# Mutations in a minibinder against a MazG-type NTP pyrophosphohydrolase

The target was a Lactobacillales protein containing the putative catalytic core domain of the NTP pyrophosphohydrolase MazG. The site was a largely helical surface, with aromatic and aliphatic side chains interspersed among polar and charged ones.

Target sequence: MKELQKRILQNKIDHGFNTSDIKFELLCLYGETNELFKAWLKDDEENIKEELADVAIFLLGISEMLEVDLEAEILKKMEINEKRVYKNDGEKQ

Starting binder, 89 residues: MTPPAREFKALFKRVFKQGRRALASGRLKDAENAFESHVEAQKAAISVYKWLADNGLRESADMRLLLSLAAENMRINGRIVAAIVKAKQ

Predicted starting complex, target first:
């Protein structure tokens, strides 16, 4: 996953896209989550795949811009979640 | 206010009204239609943001207004998404 983060940021640099404006990237990320939900509502299987990739690309790009190793953070959080006890309604404790 | 910000404000006013009416009605089709409108408003916000940033207006009153309206759009849209999910359970 770290190699994808670097590759995604390099692509932004190569095209002269924003590499430091996190506010803009968060607006774009939110936008792509809406496109994913829209694709799901329409049962558009190919567009669902495309929008999943778009969401992941923005997450990885933001992670690299913020100097976060996203895979490492996911693994840390998964270990916590696997040991966590949940209430019947699914809320975290 | 710059012309893009004026047009954007009018768009969001209309979209917010549609979203709030859909939530009040409780009808799934109204929520689905409002969701599409809020998605398009989000795309417009991204475009206007980029225009303002490219034109030296990152720290402008228009940018602050845009971000405030985009945040409200996100808030209302989240309620619409929740309503659609609930109705499909």
């Amino acid at each position: 996953m770290k190699e994808l983060q670097k590759r995604i940021l390099q692509n932004k640099i190569d095209h002269g896209f924003n590499t430091s404006d996190i506010k803009f990237e968060l607006l774009c990320l939110y936008g792509e989550t809406n496109e994913l939900f829209k694709a799901w509502l329409k049962d558009d299987e190919e567009n669902i795949k495309e929008e999943l990739a778009d969401v992941a690309i923005f997450l990885l790009g933001i992670s690299e811009m913020l100097e976060v190793d996203l895979e490492a953070e996911i693994l840390k959080k998964m270990e916590i979640n696997e040991k966590r006890v949940y209430k019947n309604d699914g809320e975290k404790q | 206010m710059t012309p893009p910000a004026r047009e954007f404000k009018a768009l969001f006013k209309r979209v917010f009204k549609q979203g709030r009416r859909a939530l009040a009605s409780g009808r799934l089709k109204d929520a689905e239609n409002a969701f599409e409108s809020h998605v398009e408003a989000q795309k417009a916000a991204i475009s206007v943001y980029k225009w303002l940033a490219d034109n030296g207006l990152r720290e402008s009153a228009d940018m602050r207004l845009l971000l405030s309206l985009a945040a409200e759009n996100m808030r209302i849209n989240g309620r619409i998404v929740a309503a659609i999910v609930k109705a499909k359970q």

The binder faced the target segment from Asp21 to Leu41, mainly through its second and third helices. Each mutant was made from the best design so far, called the parent, and compared with it. All structures and binding effects described here were computed, not measured.

## Gln42 to Phe and Met74 to Phe

Gln42, in binder helix 2, hydrogen-bonded to the backbone of target Leu27 and lay against target Tyr30. Met74, in helix 3, touched the same residues and made a backbone hydrogen bond to Tyr30. Replacing both with Phe was disfavored by the calculation, and the parent was kept. The mutant could not be placed reliably on the target, so crowding by the new rings remained only a possibility.

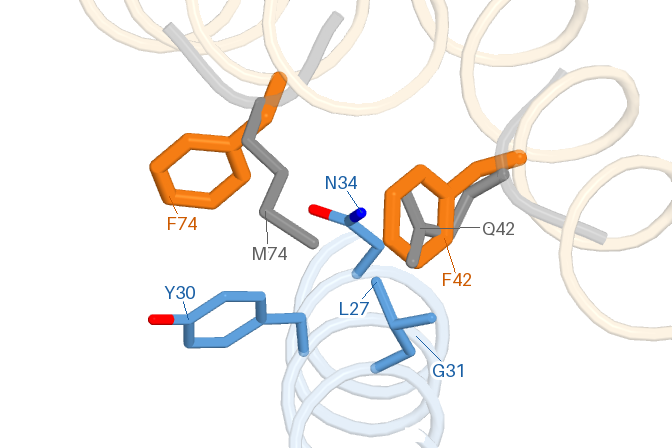
Gln42 to Phe and Met74 to Phe near target Leu27 and Tyr30, with old side chains in gray, new ones in orange and target residues in blue. These views use one predicted model apiece and draw its polar contacts as dashes; the text goes by what most predictions agree on, which may be fewer bonds.

## Gln42 to His and Val81 to Lys

Gln42, beside target Leu27 and Tyr30, became His, while Val81 in helix 3, which rested on target Phe37, became Lys. This mutant came out ahead in the prediction and became the parent.

His42 kept the backbone hydrogen bond and the Tyr30 contact, and also packed against Leu27. Lys81 stayed on Phe37 and added a hydrogen bond to target Asn34. Lysine can suit such a mixed site because its hydrocarbon stem covers a ring while its amine reaches a polar group. These gains apparently outweighed the loss of the Met74 contact with target Leu27 and the Asn77 hydrogen bond to target Tyr30, although neither mutation was isolated.

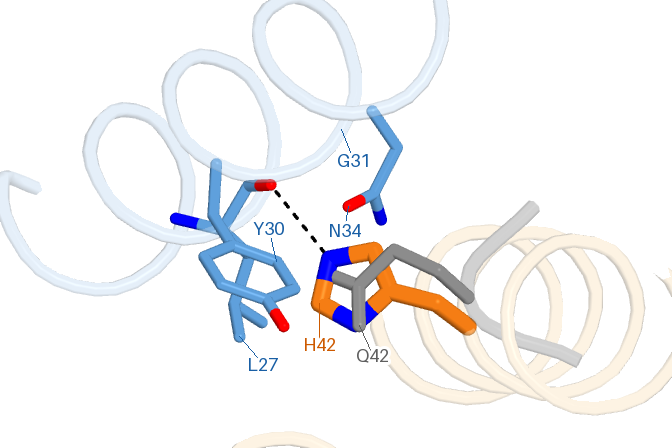
Gln42 to His, with target Leu27, Tyr30, Gly31 and Asn34.

## Tyr49 to Ala, Arg58 to His and Val85 to Leu

Tyr49 in helix 2 hydrogen-bonded to target Asp21 and lay against target Lys23, Phe24 and Leu27. Arg58, in a loop, formed a salt bridge with the same aspartate, and Val85 in helix 3 touched target Phe37. With Ala, His and Leu in their places, the binder was predicted to bind far worse and was set aside. Ala49 and His58 only grazed the target, whereas Leu85 extended to target Trp40. Losing the aromatic packing and the polar bonds to Asp21 was the likely cost.

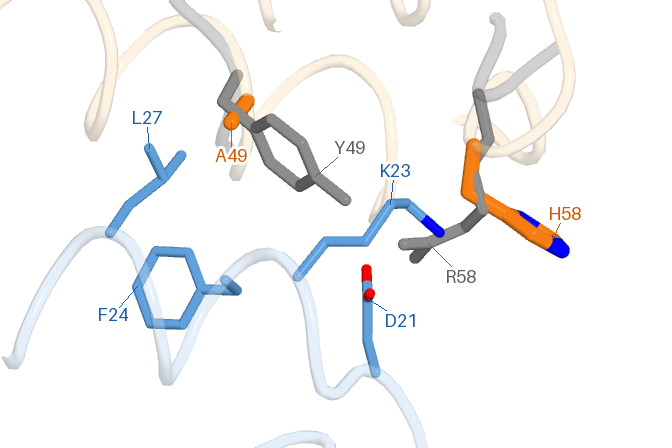
Tyr49 to Ala and Arg58 to His, with target Asp21, Lys23, Phe24 and Leu27.

## Phe8 to Leu, Glu40 to Asn and Met74 to Arg

Phe8 in helix 1 and Glu40 in helix 2, neither in sustained contact with the target, became Leu and Asn. Met74, which touched target Tyr30, became Arg. The calculation favored this mutant, and all three mutations were carried forward. Arg74 still lay on Tyr30, Leu8 and Asn40 made no lasting contacts, and binder Asn77 lost its hydrogen bond to target Asn34. The contacts did not explain the gain.

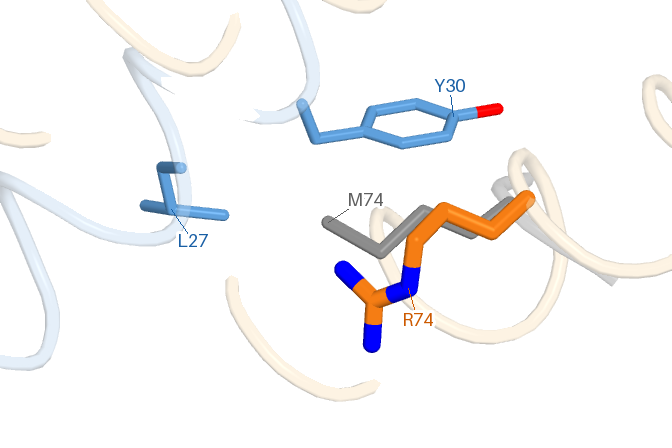
Met74 to Arg, beside target Leu27 and Tyr30.

## Val39 to Ala

Val39, in helix 2 against target Asn34, was shortened to Ala. The mutant was predicted to bind better and became the parent. Ala39 still touched Asn34, binder Phe35 now did too, and binder Asn77 regained its hydrogen bonds to target Tyr30 and Asn34. A salt bridge from Glu36 to target Lys38 and a contact from Ile84 to target Leu41 were lost. Removing the branched side chain probably let neighboring residues settle around Asn34.

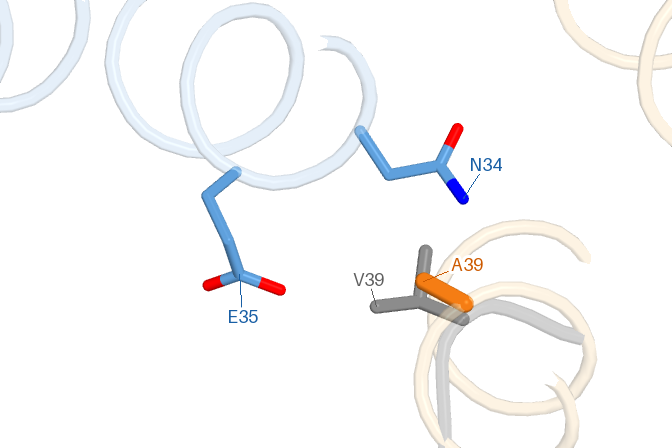
Val39 to Ala, beside target Asn34 and Glu35.

## Glu36 to Asp

Glu36 in helix 2, which now only brushed target Lys38, was changed to Asp. The prediction was essentially unchanged, and the parent was retained. Asp36 formed a salt bridge with Lys38, but such pairs may add little where water competes for both charges.

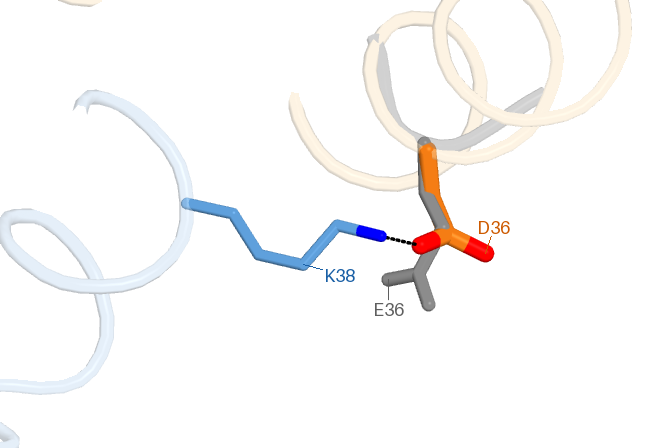
Glu36 to Asp, beside target Lys38.

## His42 to Gln and Lys81 to Ile

His42, on target Leu27 and Tyr30, reverted to Gln, and Lys81, which spanned target Asn34 and Phe37, became Ile. The pair came out far behind in the prediction and was dropped. Gln42 preserved the backbone hydrogen bond but no longer packed against Leu27, while Ile81 touched Phe37 without bonding to Asn34. Either loss could have contributed.

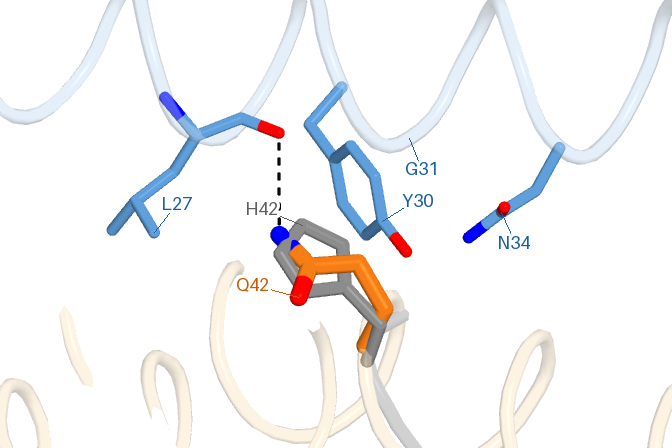
His42 to Gln, with target Leu27, Tyr30, Gly31 and Asn34.

## Glu36 to Asp and Ala45 to Ser

Glu36, in marginal contact with target Lys38, again became Asp, and Ala45, a helix 2 residue with no persistent target contact, became Ser. The calculation placed this mutant about level with the parent, which was kept. The Asp36 salt bridge reappeared and binder Leu67 met target Lys23, without evident benefit. Ser45 did not engage the target.

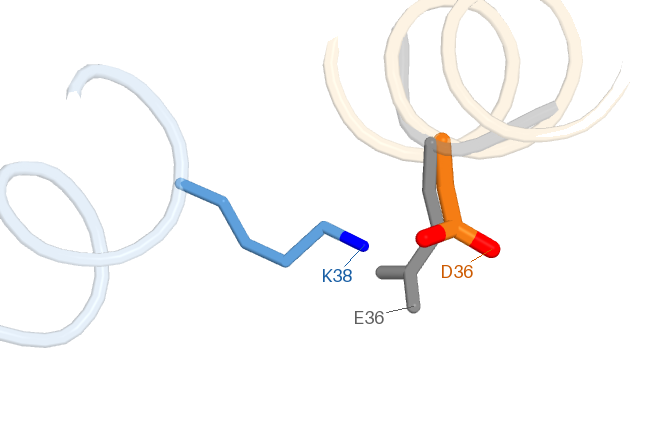
Glu36 to Asp in the double mutant, with target Lys38.

## His42 to Met and Ile46 to Tyr

Met replaced His42, which bonded to the backbone of target Leu27, and Tyr replaced Ile46, which sat in helix 2 against target Phe24, Leu27 and Cys28. The calculation strongly disfavored the combination, leaving the parent in place. Met42 retained only the contact with target Tyr30. Tyr46 left Phe24 and hydrogen-bonded to the backbone of target Gly31, while binder Asn77 lost its hydrogen bonds. Methionine lacks the polar ring of histidine, and the bulkier tyrosine may also have disturbed the fit between helices.

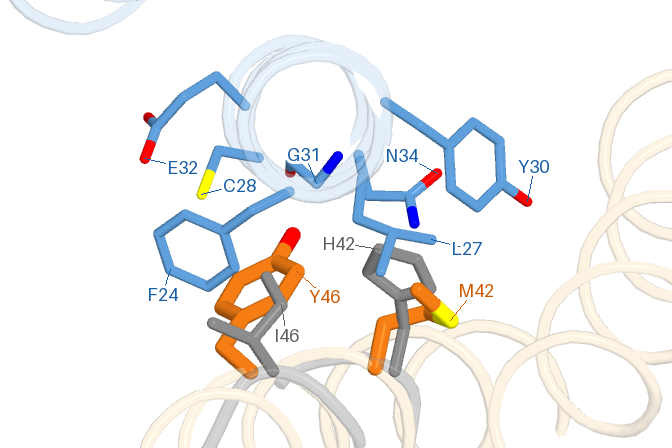
His42 to Met and Ile46 to Tyr, with target Phe24, Leu27, Cys28, Tyr30 and Gly31.

## Tyr49 to Pro

Tyr49, which bonded to target Asp21 and covered target Phe24 and Leu27, was mutated to Pro. Predicted binding was far worse, and the mutation was discarded. No dependable model of the complex emerged. Proline removed the phenolic side chain and, lacking a backbone amide hydrogen, may also have distorted helix 2.

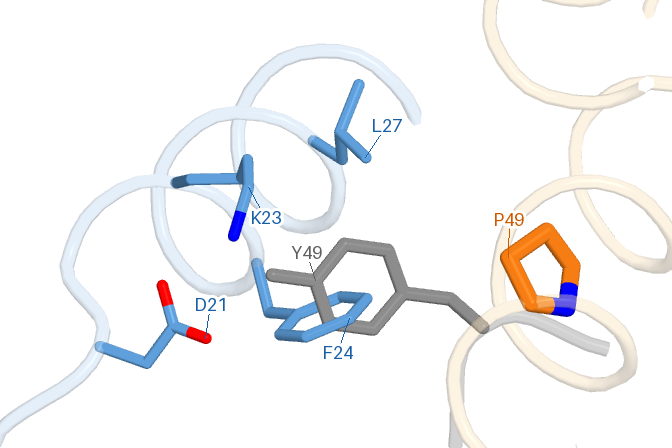
Tyr49 to Pro, with target Asp21, Lys23, Phe24 and Leu27.

## His42 to Glu, Arg74 to Tyr and Ile84 to Leu

His42 engaged target Leu27 and Tyr30, Arg74 lay on the same tyrosine, and Ile84 in helix 3 touched target Phe37. Changing them to Glu, Tyr and Leu put the mutant far behind in the prediction, so none was kept. Tyr74 and Leu84 preserved the old contacts, and Leu84 also reached target Leu41, which binder Lys88 no longer touched. Glu42 lost its hold on Leu27, plausibly because a carboxylate cannot donate a hydrogen bond to a backbone carbonyl. The hydrogen bonds of binder Asn77 also disappeared, and no single cause could be assigned.

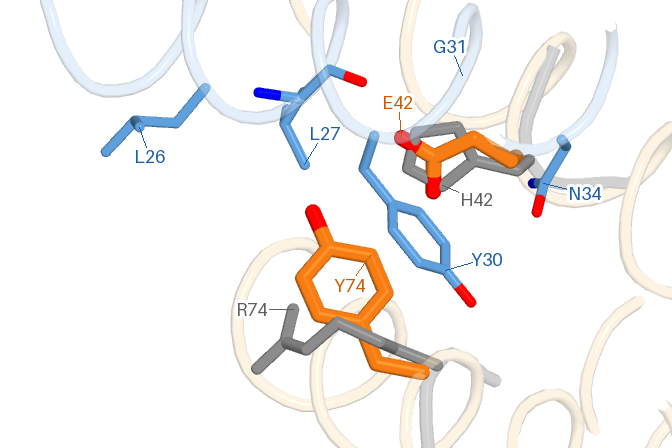
His42 to Glu and Arg74 to Tyr, with target Leu27, Tyr30 and Asn34.

## Asn77 to Tyr

Asn77 in helix 3, hydrogen-bonded to target Tyr30 and Asn34, was replaced by Tyr. The mutant was predicted to bind much worse and was not retained. Tyr77 touched the same residues without hydrogen bonding, and binder Ala39 and His42 lost their packing against target Asn34 and Leu27, respectively. The large ring probably displaced its neighbors as well as removing well-placed polar bonds.

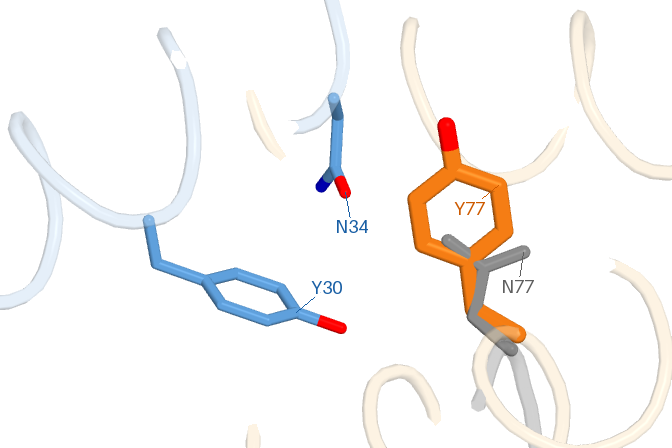
Asn77 to Tyr, beside target Tyr30 and Asn34.

## Lys81 to Ile

Lys81, which lay on target Phe37 and bonded to target Asn34, was changed to Ile alone. The calculation disfavored it, and Lys was kept. Ile81 retained only the Phe37 contact, suggesting that the hydrogen bond mattered. The penalty was smaller than when His42 to Gln accompanied it, implying that His42 made its own contribution.

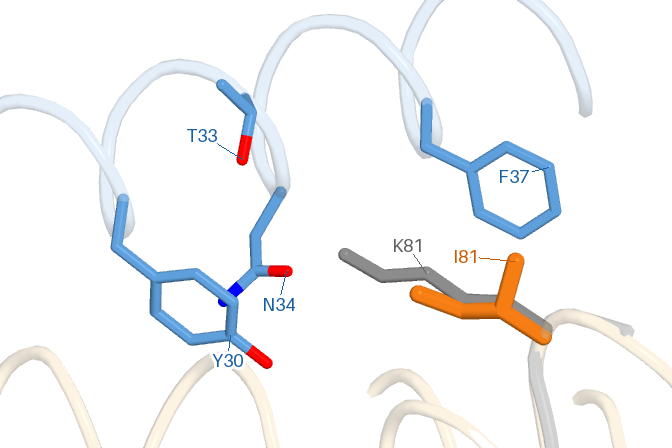
Lys81 to Ile, with target Tyr30, Thr33, Asn34 and Phe37.

## Ile46 to Val, Arg64 to Gln and Lys81 to Ile

Ile46, on target Phe24, Leu27 and Cys28, became Val. In helix 3, Arg64, which had no regular target partner, became Gln, and Lys81, on target Asn34 and Phe37, became Ile. This mutant came out behind in the prediction and was dropped. Val46 no longer reached Cys28, Ile81 lacked the Asn34 bond, and binder Lys43 lost its salt bridge to target Glu35. Since Lys81 to Ile alone fared similarly, any added cost from the other mutations was unclear.

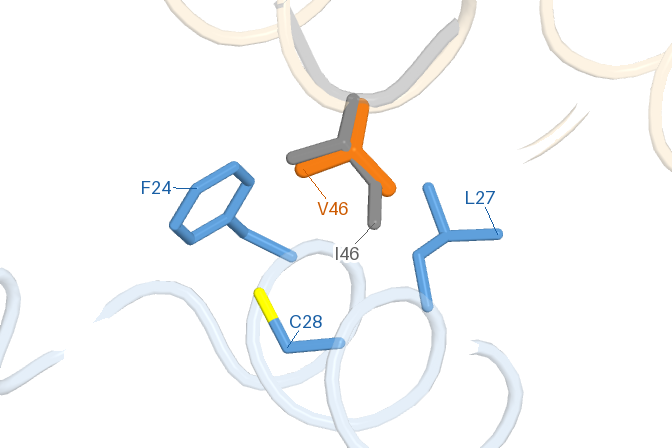
Ile46 to Val, with target Phe24, Leu27 and Cys28.

## Ala45 to Ser and Lys81 to Met

Ser replaced Ala45, which lacked stable target contacts, and Met replaced Lys81 at target Asn34 and Phe37. The mutant was heavily disfavored by the calculation, and the parent stood. Met81 covered Phe37 but made no bond to Asn34, and binder Phe35 lost contact with target Leu41. Ser45 had been tolerated earlier, so Met81 was the likelier cause, suggesting that length could not substitute for the amine.

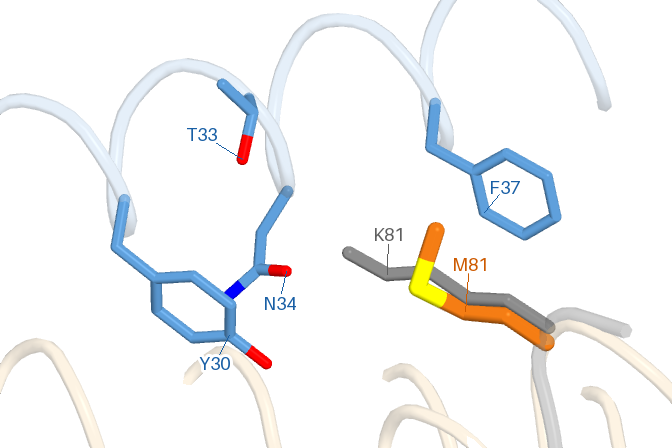
Lys81 to Met, with target Tyr30, Thr33, Asn34 and Phe37.

## Val85 to Phe and Lys88 to Leu

Near the end of helix 3, Val85 touched target Phe37 and Trp40, and Lys88 touched target Trp40 and Leu41. With Phe and Leu at these positions, the binder was predicted to bind worse, and neither was adopted. Phe85 kept the same partners, Leu88 lost Leu41, and binder Asn77 lost its hydrogen bonds, although Ile84 gained a contact with Leu41. The altered packing may have shifted helix 3.

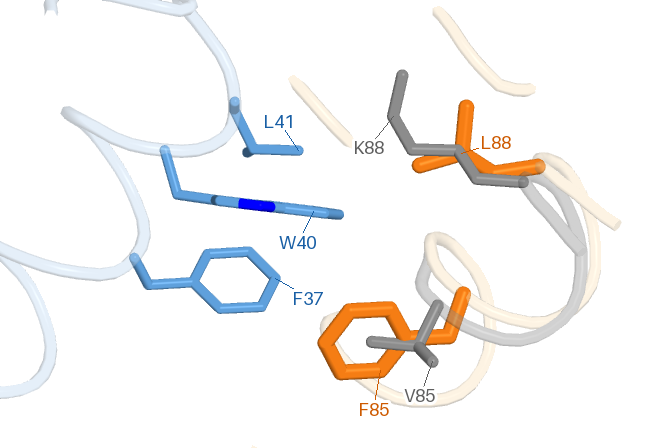
Val85 to Phe and Lys88 to Leu, with target Phe37, Trp40 and Leu41.

## The resulting design and the target's preferences

The best design was the parent established by Val39 to Ala, which also carried Phe8 to Leu, Glu40 to Asn, Gln42 to His, Met74 to Arg and Val81 to Lys. It was predicted to bind far better than the start, with a confidently modelled interface.

Final sequence: MTPPARELKALFKRVFKQGRRALASGRLKDAENAFESHANAHKAAISVYKWLADNGLRESADMRLLLSLAAENRRINGRIKAAIVKAKQ

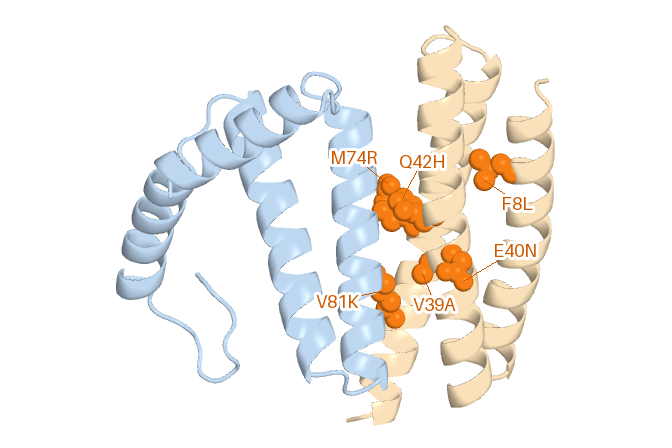
The final complex, with the target in pale blue, the binder in pale orange and side chains that differ from the start as orange spheres.

At the center of the site, the predictions favored side chains that supply hydrogen bonds within a close fit: His42 for target Leu27, a compact Asn77 for target Tyr30 and Asn34, and Lys81 for target Asn34 and Phe37. A small Ala39 was preferred to Val, while Arg74 was favored only alongside other mutations.

On one flank, the favored designs kept aliphatic Ile46 and aromatic Tyr49 over target Phe24 and Leu27, with Tyr49 and Arg58 holding target Asp21. On the other, binder Phe35, Ile84, Val85 and Lys88 covered the hydrophobic patch of target Phe37, Trp40 and Leu41. Binder Lys43 paired with target Glu35, but an added salt bridge to target Lys38 brought no predicted gain. The calculations argued against proline at binder position 49, a bulky ring at 77, nonpolar residues at 81, and combinations that removed His42 or the bonds to target Asp21.